Nanobody mutations at the surface of a mycothiol acetyltransferase

The nanobody covers a patch of loops, flanked by helices and strands, on mycothiol acetyltransferase from Planctomycetes bacterium Pla163. This surface mixes aromatic and charged side chains. All structures and binding effects described here are computed rather than measured.

Target sequence: MIRRLVPSDAEAFATLRSASLADVPDAFAASPATDRFTNTDAVRELLDPAAPAPVLGAFRGDELVGAAGLFVPHHAKMEHKAVVWGTYVMPAARGSGLGEALMRALVDAARAMPGIDWVALDVSVTAAAAHRLYERIGFSSWGLEPDGLRVAGRSIDVHHMGLRL

Starting nanobody: QVQLQESGGGLVQAGGSLRLSCAASGTFSSIYAMGWYRQAPGKERELVAGITSYGKTNYADSVKGRFTISRDNAKNTVYLQMNSLKPEDTAVYYCAVSLMPLTSLAGFEDYWGQGTQVTVSS

Computed backbone of the complex, before any changes:
Amino acid sequence: MIRRLVPSDAEAFATLRSASLADVPDAFAASPATDRFTNTDAVRELLDPAAPAPVLGAFRGDELVGAAGLFVPHHAKMEHKAVVWGTYVMPAARGSGLGEALMRALVDAARAMPGIDWVALDVSVTAAAAHRLYERIGFSSWGLEPDGLRVAGRSIDVHHMGLRL
Amino acid sequence: QVQLQESGGGLVQAGGSLRLSCAASGTFSSIYAMGWYRQAPGKERELVAGITSYGKTNYADSVKGRFTISRDNAKNTVYLQMNSLKPEDTAVYYCAVSLMPLTSLAGFEDYWGQGTQVTVSS
């Protein structure tokens, strides 16, 4: 089941976020030591119904097993964009179609946001399965950024992808 | 490279007022949230007040009605107006800023000021 997360989901999301940063450090620029959303109180604020952009969760029964969010850049010239962030599905839930269902729901959520007509994301080259998934959903790569991340001294290139709504 | 410049702390008599300010500068995309935390000797750091880019505010129960948080988006500056100060408000006050990521791979990272001492005497 895919649904928008609410403040009562904050502990589950913080746990999932911490697991994602430990599991795939090459897929995120964020680090556990500095990431805001491994803190439950910060997550309650993030999941406030009044927030302009949602975080969606993928559930097996009552268990949160995946999440992905949107944010809208605050710059006036960029208000037409929604940016995907924090996409993760736990290993035990991978290969079940939940990742695709989650991302299709996130794109649908972007379509419902007033004034949004472009969805953007970045994906590190080490996340090849995610890249293929985004292509299946309709995202197109428009650039490959060399040296997009430095993780433990290693250079990781980053795909820039977009989807016109 | 984010720099936070805190100001406004000091010594004040009980019942008095202080206004803290914190300006964020450097290279960053945009600010998601700003706020103030405090830490008294021997105690854990606690939230005092926060404000999001959408204007949502929150306050610790101990300061509601006495403290007001506000922000000037054009200056990337947050203010904490502290009225009716009590000796138990004595603490080091830390500015905290949460930035939006520069890429979709980054998190919303928090940055902290070095702290400013507020001392409220009886």
């Amino acid at each position: 089941m895919i649904r928008r997360l609410v403040p009562s989901d904050a502990e589950a999301f913080a746990t999932l976020r911490s697991a994602s940063l430990a599991d795939v450090p090459d897929a995120f620029a964020a680090s556990p030591a500095t990431d805001r959303f491994t803190n439950t109180d910060a997550v309650r604020e993030l999941l406030d119904p009044a927030a302009p952009a949602p975080v969606l969760g993928a559930f097996r029964g009552d268990e949160l097993v995946g999440a992905a969010g949107l944010f809208v850049p605050h710059h006036a010239k960029m208000e037409h964009k929604a940016v995907v962030w924090g996409t993760y599905v736990m290993p035990a839930a991978r290969g079940s179609g939940l990742g695709e269902a989650l991302m299709r729901a996130l794109v649908d959520a972007a379509r419902a946001m007033p004034g949004i007509d472009w969805v953007a994301l970045d994906v590190s080259v080490t996340a090849a399965a995610a890249h293929r998934l985004y292509e299946r959903i309709g995202f197109s790569s428009w650039g490959l950024e060399p040296d997009g991340l430095r993780v433990a001294g290693r250079s990781i290139d980053v795909h820039h992808m977009g989807l016109r709504l | 490279q984010v720099q936070l410049q805190e100001s406004g702390g000091g010594l004040v008599q009980a019942g008095g007022s202080l206004r803290l300010s914190c300006a964020a500068s450097g290279t960053f995309s945009s600010i998601y949230a700003m706020g103030w935390y405090r830490q008294a000797p021997g105690k854990e750091r606690e939230l005092v007040a926060g404000i999001t880019s959408y204007g949502k505010t929150n306050y610790a129960d101990s300061v509601k009605g006495r403290f007001t948080i506000s922000r000037d988006n054009a200056k990337n500056t947050v203010y904490l107006q502290m009225n009716s100060l009590k000796p138990e408000d004595t603490a080091v006050y830390y500015c905290a800023v949460s930035l939006m990521p520069l890429t979709s791979l980054a998190g919303f990272e928090d940055y902290w000021g070095q702290g400013t001492q507020v001392t409220v005497s009886s």

Numbering is sequential along each chain, and target residues are always identified as such. Initially, CDR1 meets target Phe37 and His74, CDR2 lies along target Glu45 to Pro52, and CDR3 reaches target Arg36, Phe71, Trp85 and Asp122, among others. Each mutant is made from, and compared with, the best design so far.

The CDR2 mutation p.Thr52Leu is predicted to boost binding and is kept. Both side chains rest against target Glu45, but leucine may better cover its aliphatic stem. Elsewhere, Ser30 gains hydrogen bonds to target His74.

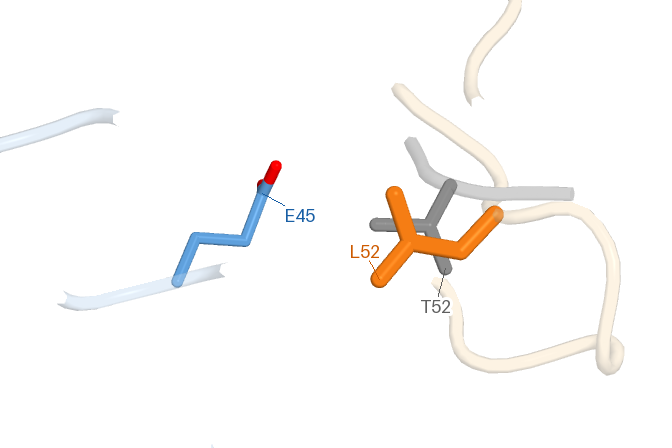
Close-up of p.Thr52Leu, with the old side chain in gray, the new one in orange and target Glu45 in blue. In every panel, a dashed line is a polar contact in that particular model; the text follows the consensus of the predictions, so the two can differ.

Together, p.Ser29Tyr, p.Ser98Val and p.Ala106Gly are favored by the calculation and carried forward. Whereas Ser29 only grazes target His75, Tyr29 lies against target Phe71, Pro73 and Met78, a plausible seat for a ring. Val98 preserves contact with target Arg36, and the Gly106 backbone gains a hydrogen bond to target Arg17. No single mutation can be credited.

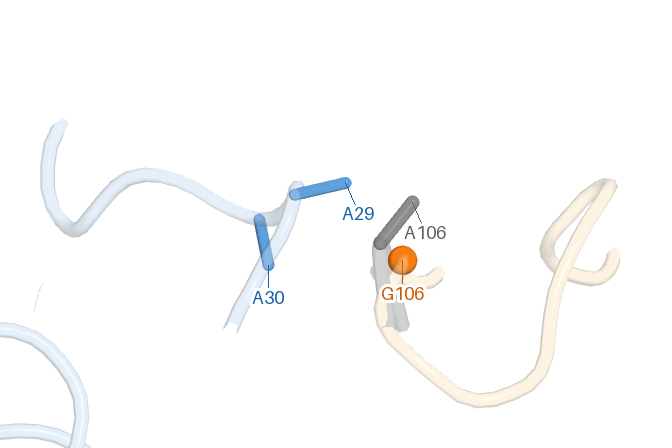
The p.Ala106Gly site beside target Ala29 and Ala30.

In CDR3, p.Leu105Val is predicted to diminish binding, so leucine stays. Valine still touches target Asp122 but loses packing against target Phe28 and Val158 and a backbone hydrogen bond with target Ala30. It is probably too short for this pocket.

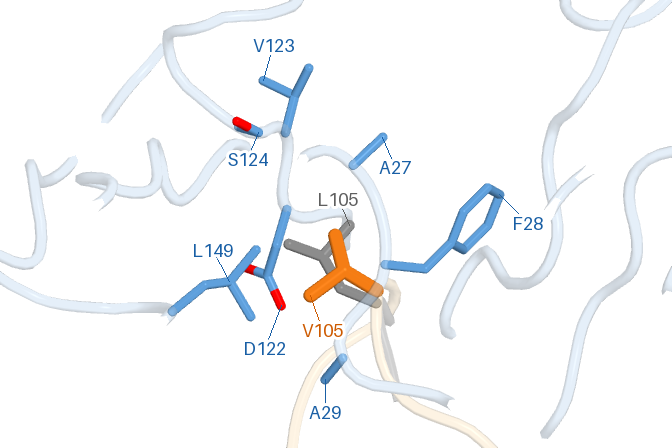
The p.Leu105Val site among target Phe28, Ala29, Asp122 and Leu149.

The calculation strongly disfavors p.Tyr32Val, which is dropped. Tyr32 leans on target Phe37, and the mutant cannot be placed reliably, suggesting that this aromatic pairing helps seat CDR1.

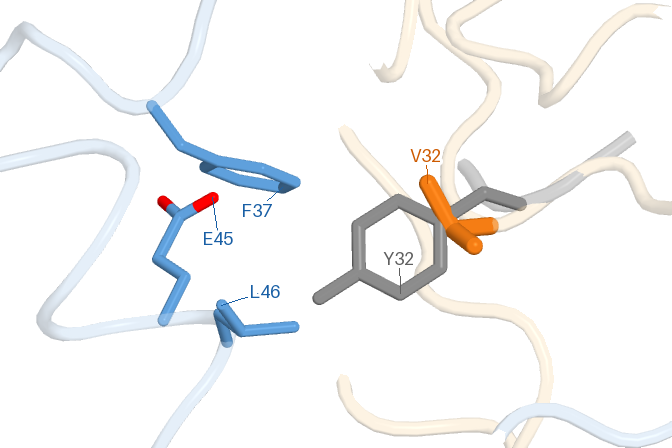
The p.Tyr32Val site with target Phe37, Glu45 and Leu46.

The pair p.Lys56Leu and p.Phe108Trp is predicted to be tolerated, with binding essentially unchanged, and is not adopted. Leu56 touches target Asp48 but forfeits the salt bridge. Trp108 retains packing against target Phe37, Phe71 and Trp85 and adds a backbone hydrogen bond to target Asp35. The mutations may be neutral or may offset each other.

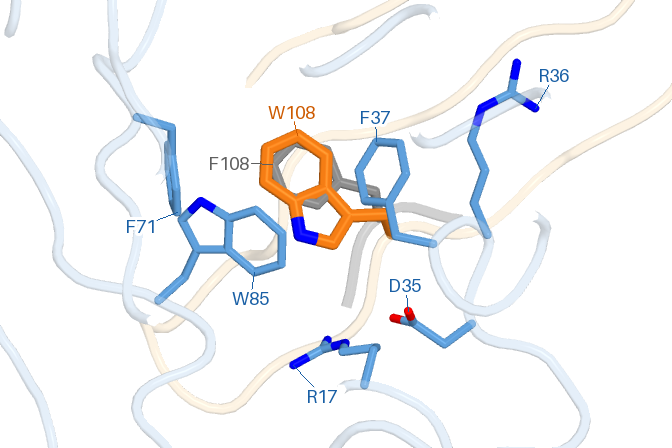
The p.Phe108Trp site among target Asp35, Arg36, Phe37, Phe71 and Trp85.

Combining p.Tyr54His, p.Leu105Arg and p.Asp110Ser is predicted to be highly damaging, and the mutant is discarded. No dependable complex emerges. Possible causes include disturbed Tyr54 packing against target Ala50 to Pro52, a charge in the largely nonpolar Leu105 pocket, and loss of the Asp110 salt bridge to target Arg36.

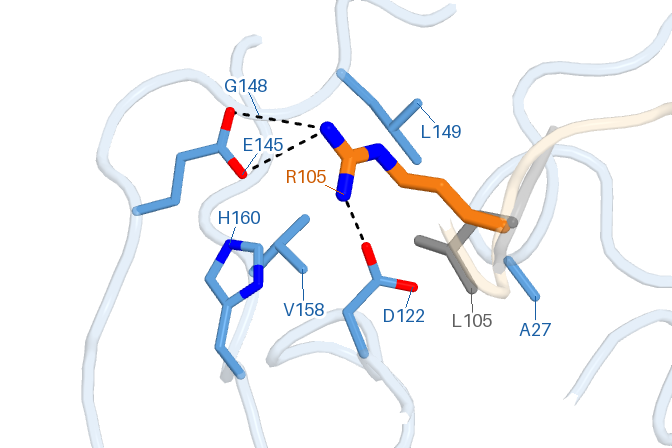
The p.Leu105Arg site with target Asp122, Glu145, Leu149 and Val158.

A mutant carrying p.Ser30Met, p.Thr103Asn and p.Gly106Ile is disfavored by the calculation and set aside. Met30 spreads across target Phe71, Pro73 and His74, and Asn103 hydrogen-bonds to target Gly148. However, the hydrogen bonds from Ser30 to target His74 and from Gly106 to target Arg17 disappear, perhaps outweighing those gains.

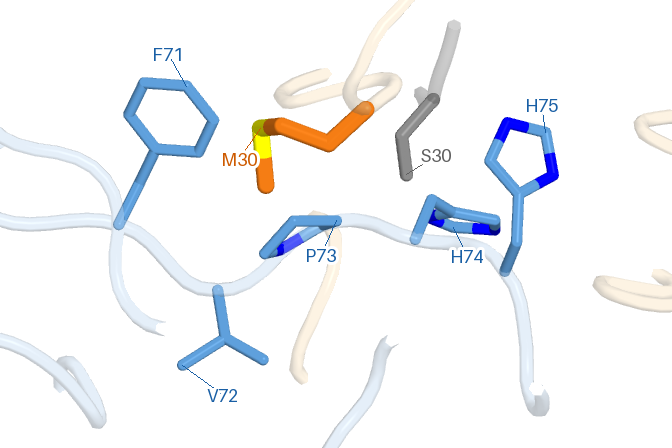
The p.Ser30Met site along target Phe71 to His75.

Jointly, p.Tyr29Arg, p.Phe108Asn and p.Glu109Gly are predicted to diminish binding sharply and are rejected. The binding mode becomes uncertain, plausibly because two rings contacting target Phe71 are removed, along with the glutamate that hydrogen-bonds to target Thr34.

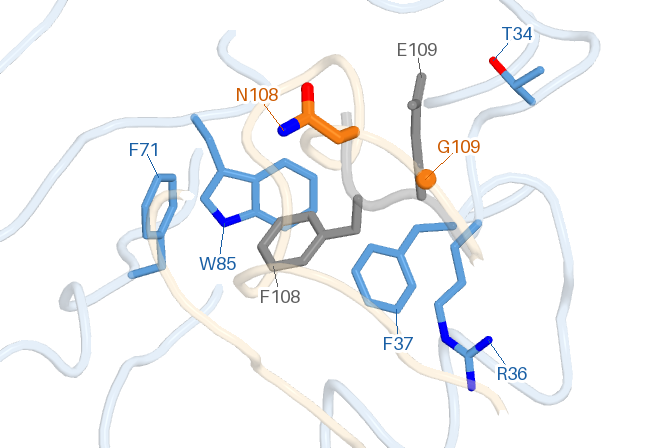
The p.Phe108Asn and p.Glu109Gly mutations overlaid on the earlier design's pose, near target Thr34, Phe37, Phe71 and Trp85.

The mutations p.Ser30Gly and p.Leu102Asp are predicted to be advantageous, and both are retained. Gly30 gives up serine's hydrogen bond to target His74, but the Tyr29 backbone now pairs with that residue, and the nanobody's Phe28 backbone bonds to target His75. Glycine may let CDR1 settle differently. Position 102 has no lasting target contact before or after, although neighboring Thr103 gains a hydrogen bond to target Asp122, so either mutation could contribute.

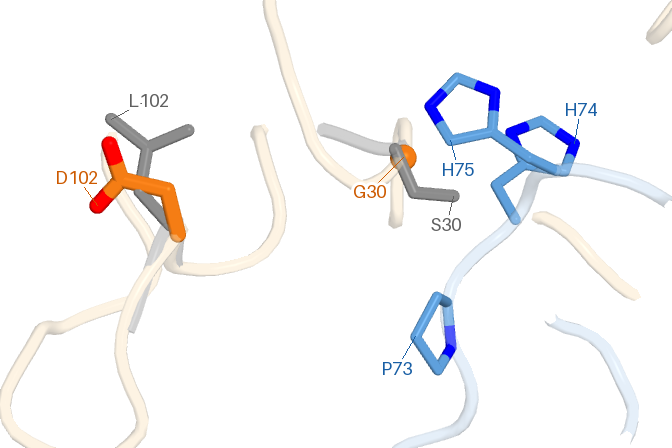
The p.Ser30Gly and p.Leu102Asp sites, with target Pro73, His74 and His75.

The set p.Tyr29Phe, p.Thr103Leu and p.Gly106Ala is strongly disfavored by the calculation and goes no further. Phe29 keeps contact with target Met78 but leaves target Phe71 and Pro73. Positions 103 and 106 lose their hydrogen bonds to target Asp122 and Arg17, respectively, so the cost may be shared between loops.

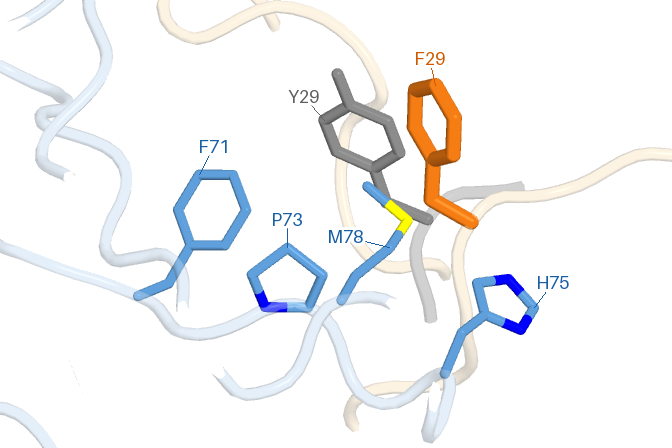
The p.Tyr29Phe site with target Phe71, Pro73, His75 and Met78.

Pairing p.Met100Leu with p.Thr103Ser is predicted to boost binding, and this mutant becomes the best design so far. Leu100 keeps methionine's contact with target Phe71 and adds target His74. Ser103 loses the hydrogen bond to target Asp122, and Phe108 loses contact with target Phe71, so the contacts only partly explain the gain.

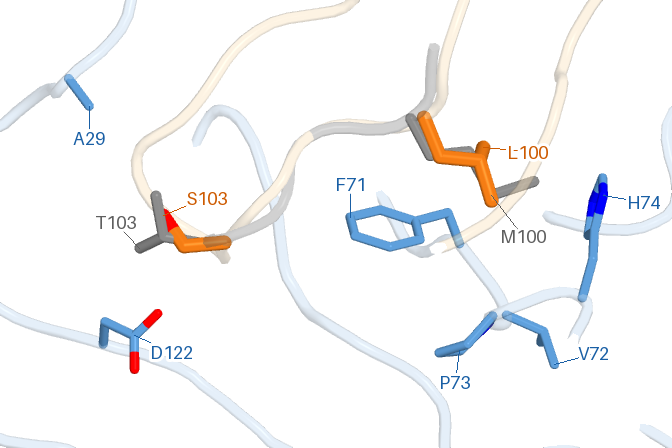
The p.Met100Leu and p.Thr103Ser sites with target Phe71, His74 and Asp122.

On its own, p.Leu105Tyr is predicted to be severely damaging and is dropped. Tyrosine adds packing against target Ala29 and Leu149 but loses the backbone hydrogen bond with target Ala30. Its bulk may push the loop out of register.

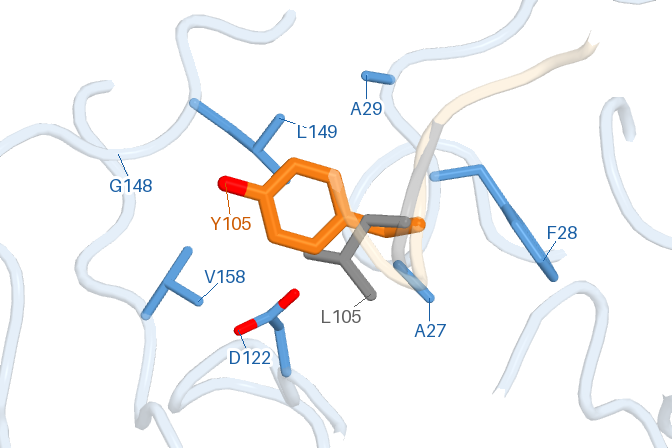
The p.Leu105Tyr site among target Phe28, Ala29, Asp122, Leu149 and Val158.

The calculation disfavors p.Tyr29Asn with p.Leu105Phe, and neither is kept. Asn29 no longer reaches target Pro73 or Met78. Phe105 trades target Phe28 for target Val123 and Leu149, while CDR3 loses backbone hydrogen bonds with target Ala30 and Arg36. Either mutation could be responsible.

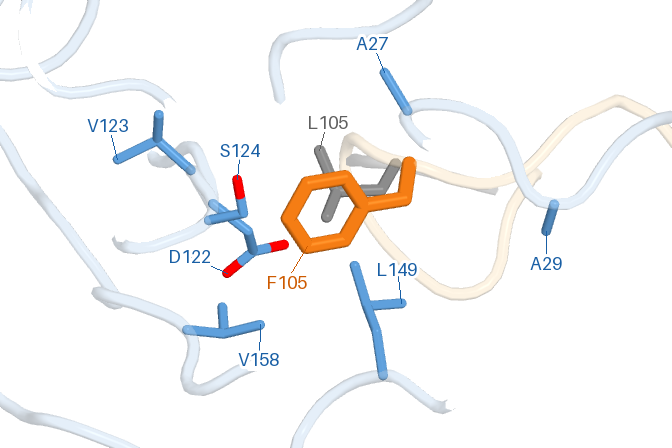
The p.Leu105Phe site with target Asp122, Val123, Leu149 and Val158.

Introducing p.Gly30Pro and p.Leu52Glu is predicted to diminish binding greatly, and the mutant is rejected. Glu52 replaces nonpolar packing with a negative charge beside target Glu45, probably causing repulsion. Pro30 gains contact with target Pro73 to His75, but Tyr29 loses its hold on target Phe71, Pro73 and His74, perhaps because proline constrains the loop.

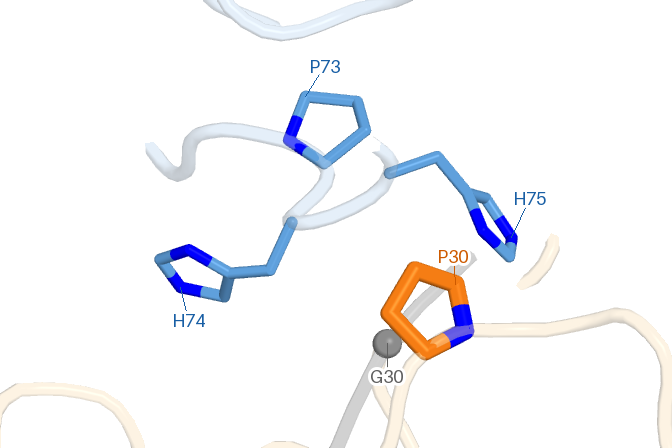
The p.Gly30Pro site beside target Pro73, His74 and His75.

The mutant with p.Tyr32His and p.Leu105Phe is predicted to be very damaging and is discarded. His32 fails to maintain tyrosine's contacts with target Phe37 and Leu46. Phe105 touches more of its pocket than leucine does, yet the backbone bonds with target Ala30 and Arg36 are again lost.

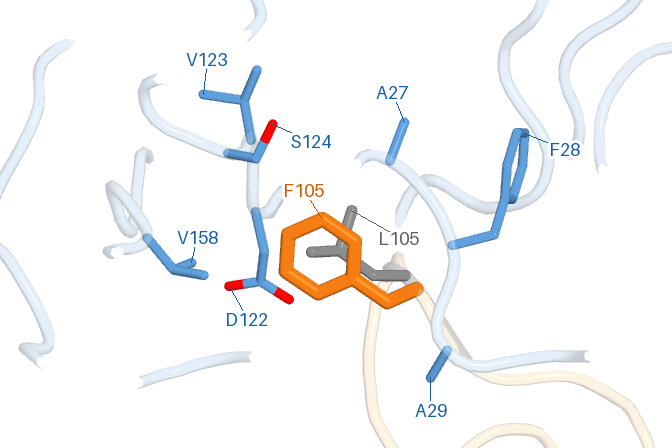
The p.Leu105Phe site among target Ala27 to Ala29, Asp122 to Ser124, and Val158.

The calculation heavily disfavors p.Ser103Leu with p.Phe108Lys, so both are dropped. No reliable arrangement is found for the complex. Ser103 has only marginal contacts, whereas Phe108 sits against target Phe37 and Trp85, making a charge at that aromatic site the likelier, though unproven, cause.

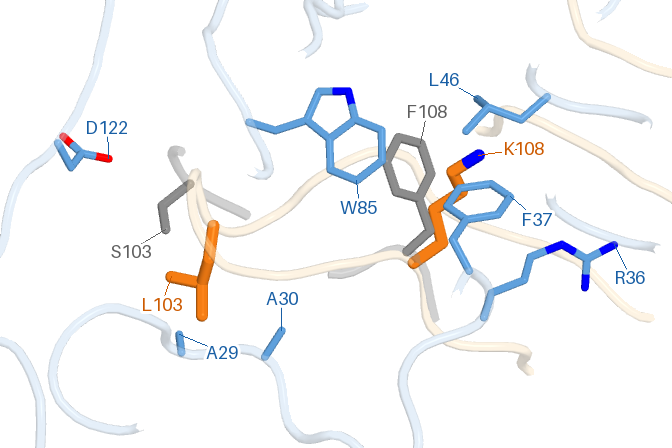
The p.Ser103Leu and p.Phe108Lys mutations overlaid on the earlier design's pose, near target Phe37, Trp85 and Asp122.

Combining p.Tyr29Phe with the reversions p.Leu100Met and p.Ser103Thr is predicted to diminish binding, and the mutant is not adopted. Phe29 retains tyrosine's packing and adds target Val83, Met100 adds target Val72, and Thr103 regains its bond to target Asp122. These contacts do not explain the decline, although the reversions undo a previously favored pair.

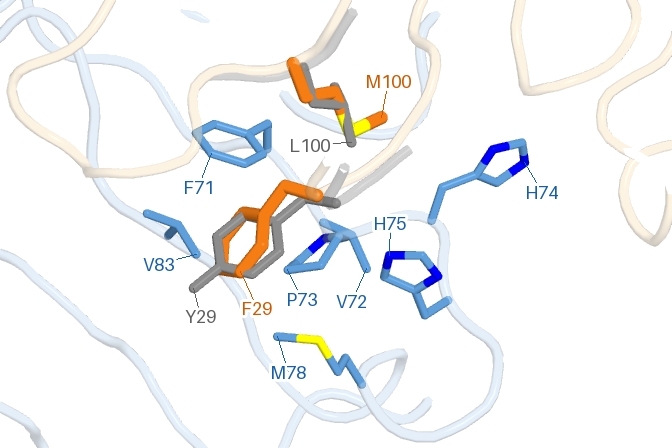
The p.Tyr29Phe and p.Leu100Met sites with target Phe71 to His75, Met78 and Val83.

Together, p.Leu52Asn and p.Leu100Gly are predicted to be highly damaging and are rejected. Asn52 lets go of target Glu45, while Gly100 loses target His74 and scarcely reaches target Phe71. Tyr29 also loses target Phe71, suggesting a broad loss of nonpolar packing.

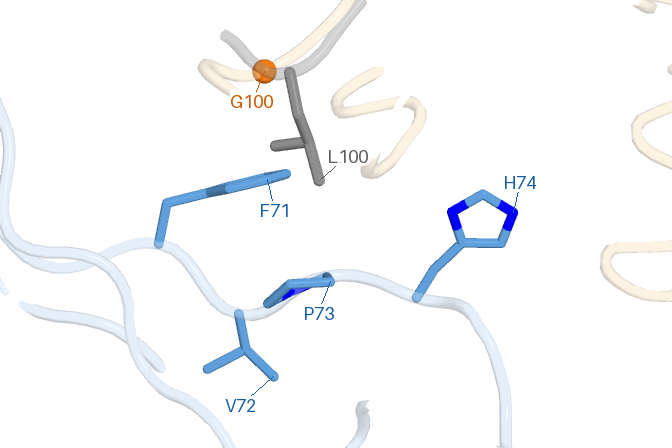
The p.Leu100Gly site beside target Phe71 to His74.

The best design overall carries p.Ser29Tyr, p.Ser30Gly, p.Thr52Leu, p.Ser98Val, p.Met100Leu, p.Leu102Asp, p.Thr103Ser and p.Ala106Gly. It is predicted to bind far better than the starting nanobody, and its interface is modelled with confidence.

Final nanobody: QVQLQESGGGLVQAGGSLRLSCAASGTFYGIYAMGWYRQAPGKERELVAGILSYGKTNYADSVKGRFTISRDNAKNTVYLQMNSLKPEDTAVYYCAVVLLPDSSLGGFEDYWGQGTQVTVSS

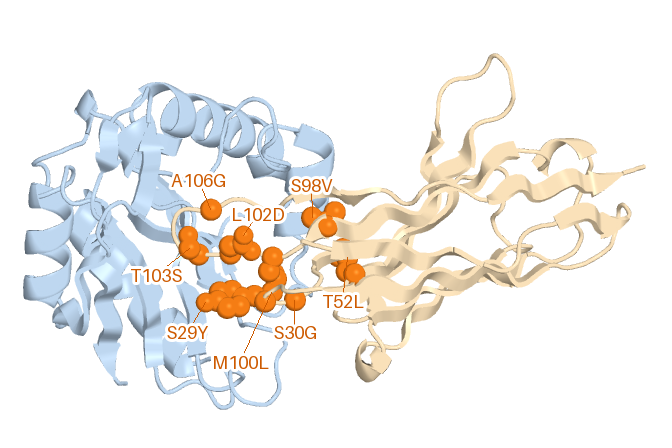
The final complex, with the target in pale blue, the nanobody in pale orange and side chains that differ from the start as orange spheres.

Against this target, the predictions favor aromatic side chains on the aromatic patches: Tyr29 against target Phe71, Pro73 and Met78, Tyr32 against target Phe37 and Leu46, and Phe108, or possibly tryptophan, against target Phe37 and Trp85. They favor leucine at 52 beside target Glu45, at 100 beside target Phe71 and His74, and at 105, where it preserves backbone pairing with target Ala29 and Ala30. The preferred design also has small residues at 30, 103 and 106, and retains Tyr54 and the salt bridges from Lys56 and Asp110 to target Asp48 and Arg36. Only the preferences at 32, 52 and 105 rest on single mutations; the others are inferred from combinations.

The calculations argue against replacing the aromatic anchors with small or polar residues, placing a negative charge beside target Glu45, and shrinking or enlarging Leu105, where extra packing does not appear to compensate for lost backbone hydrogen bonds.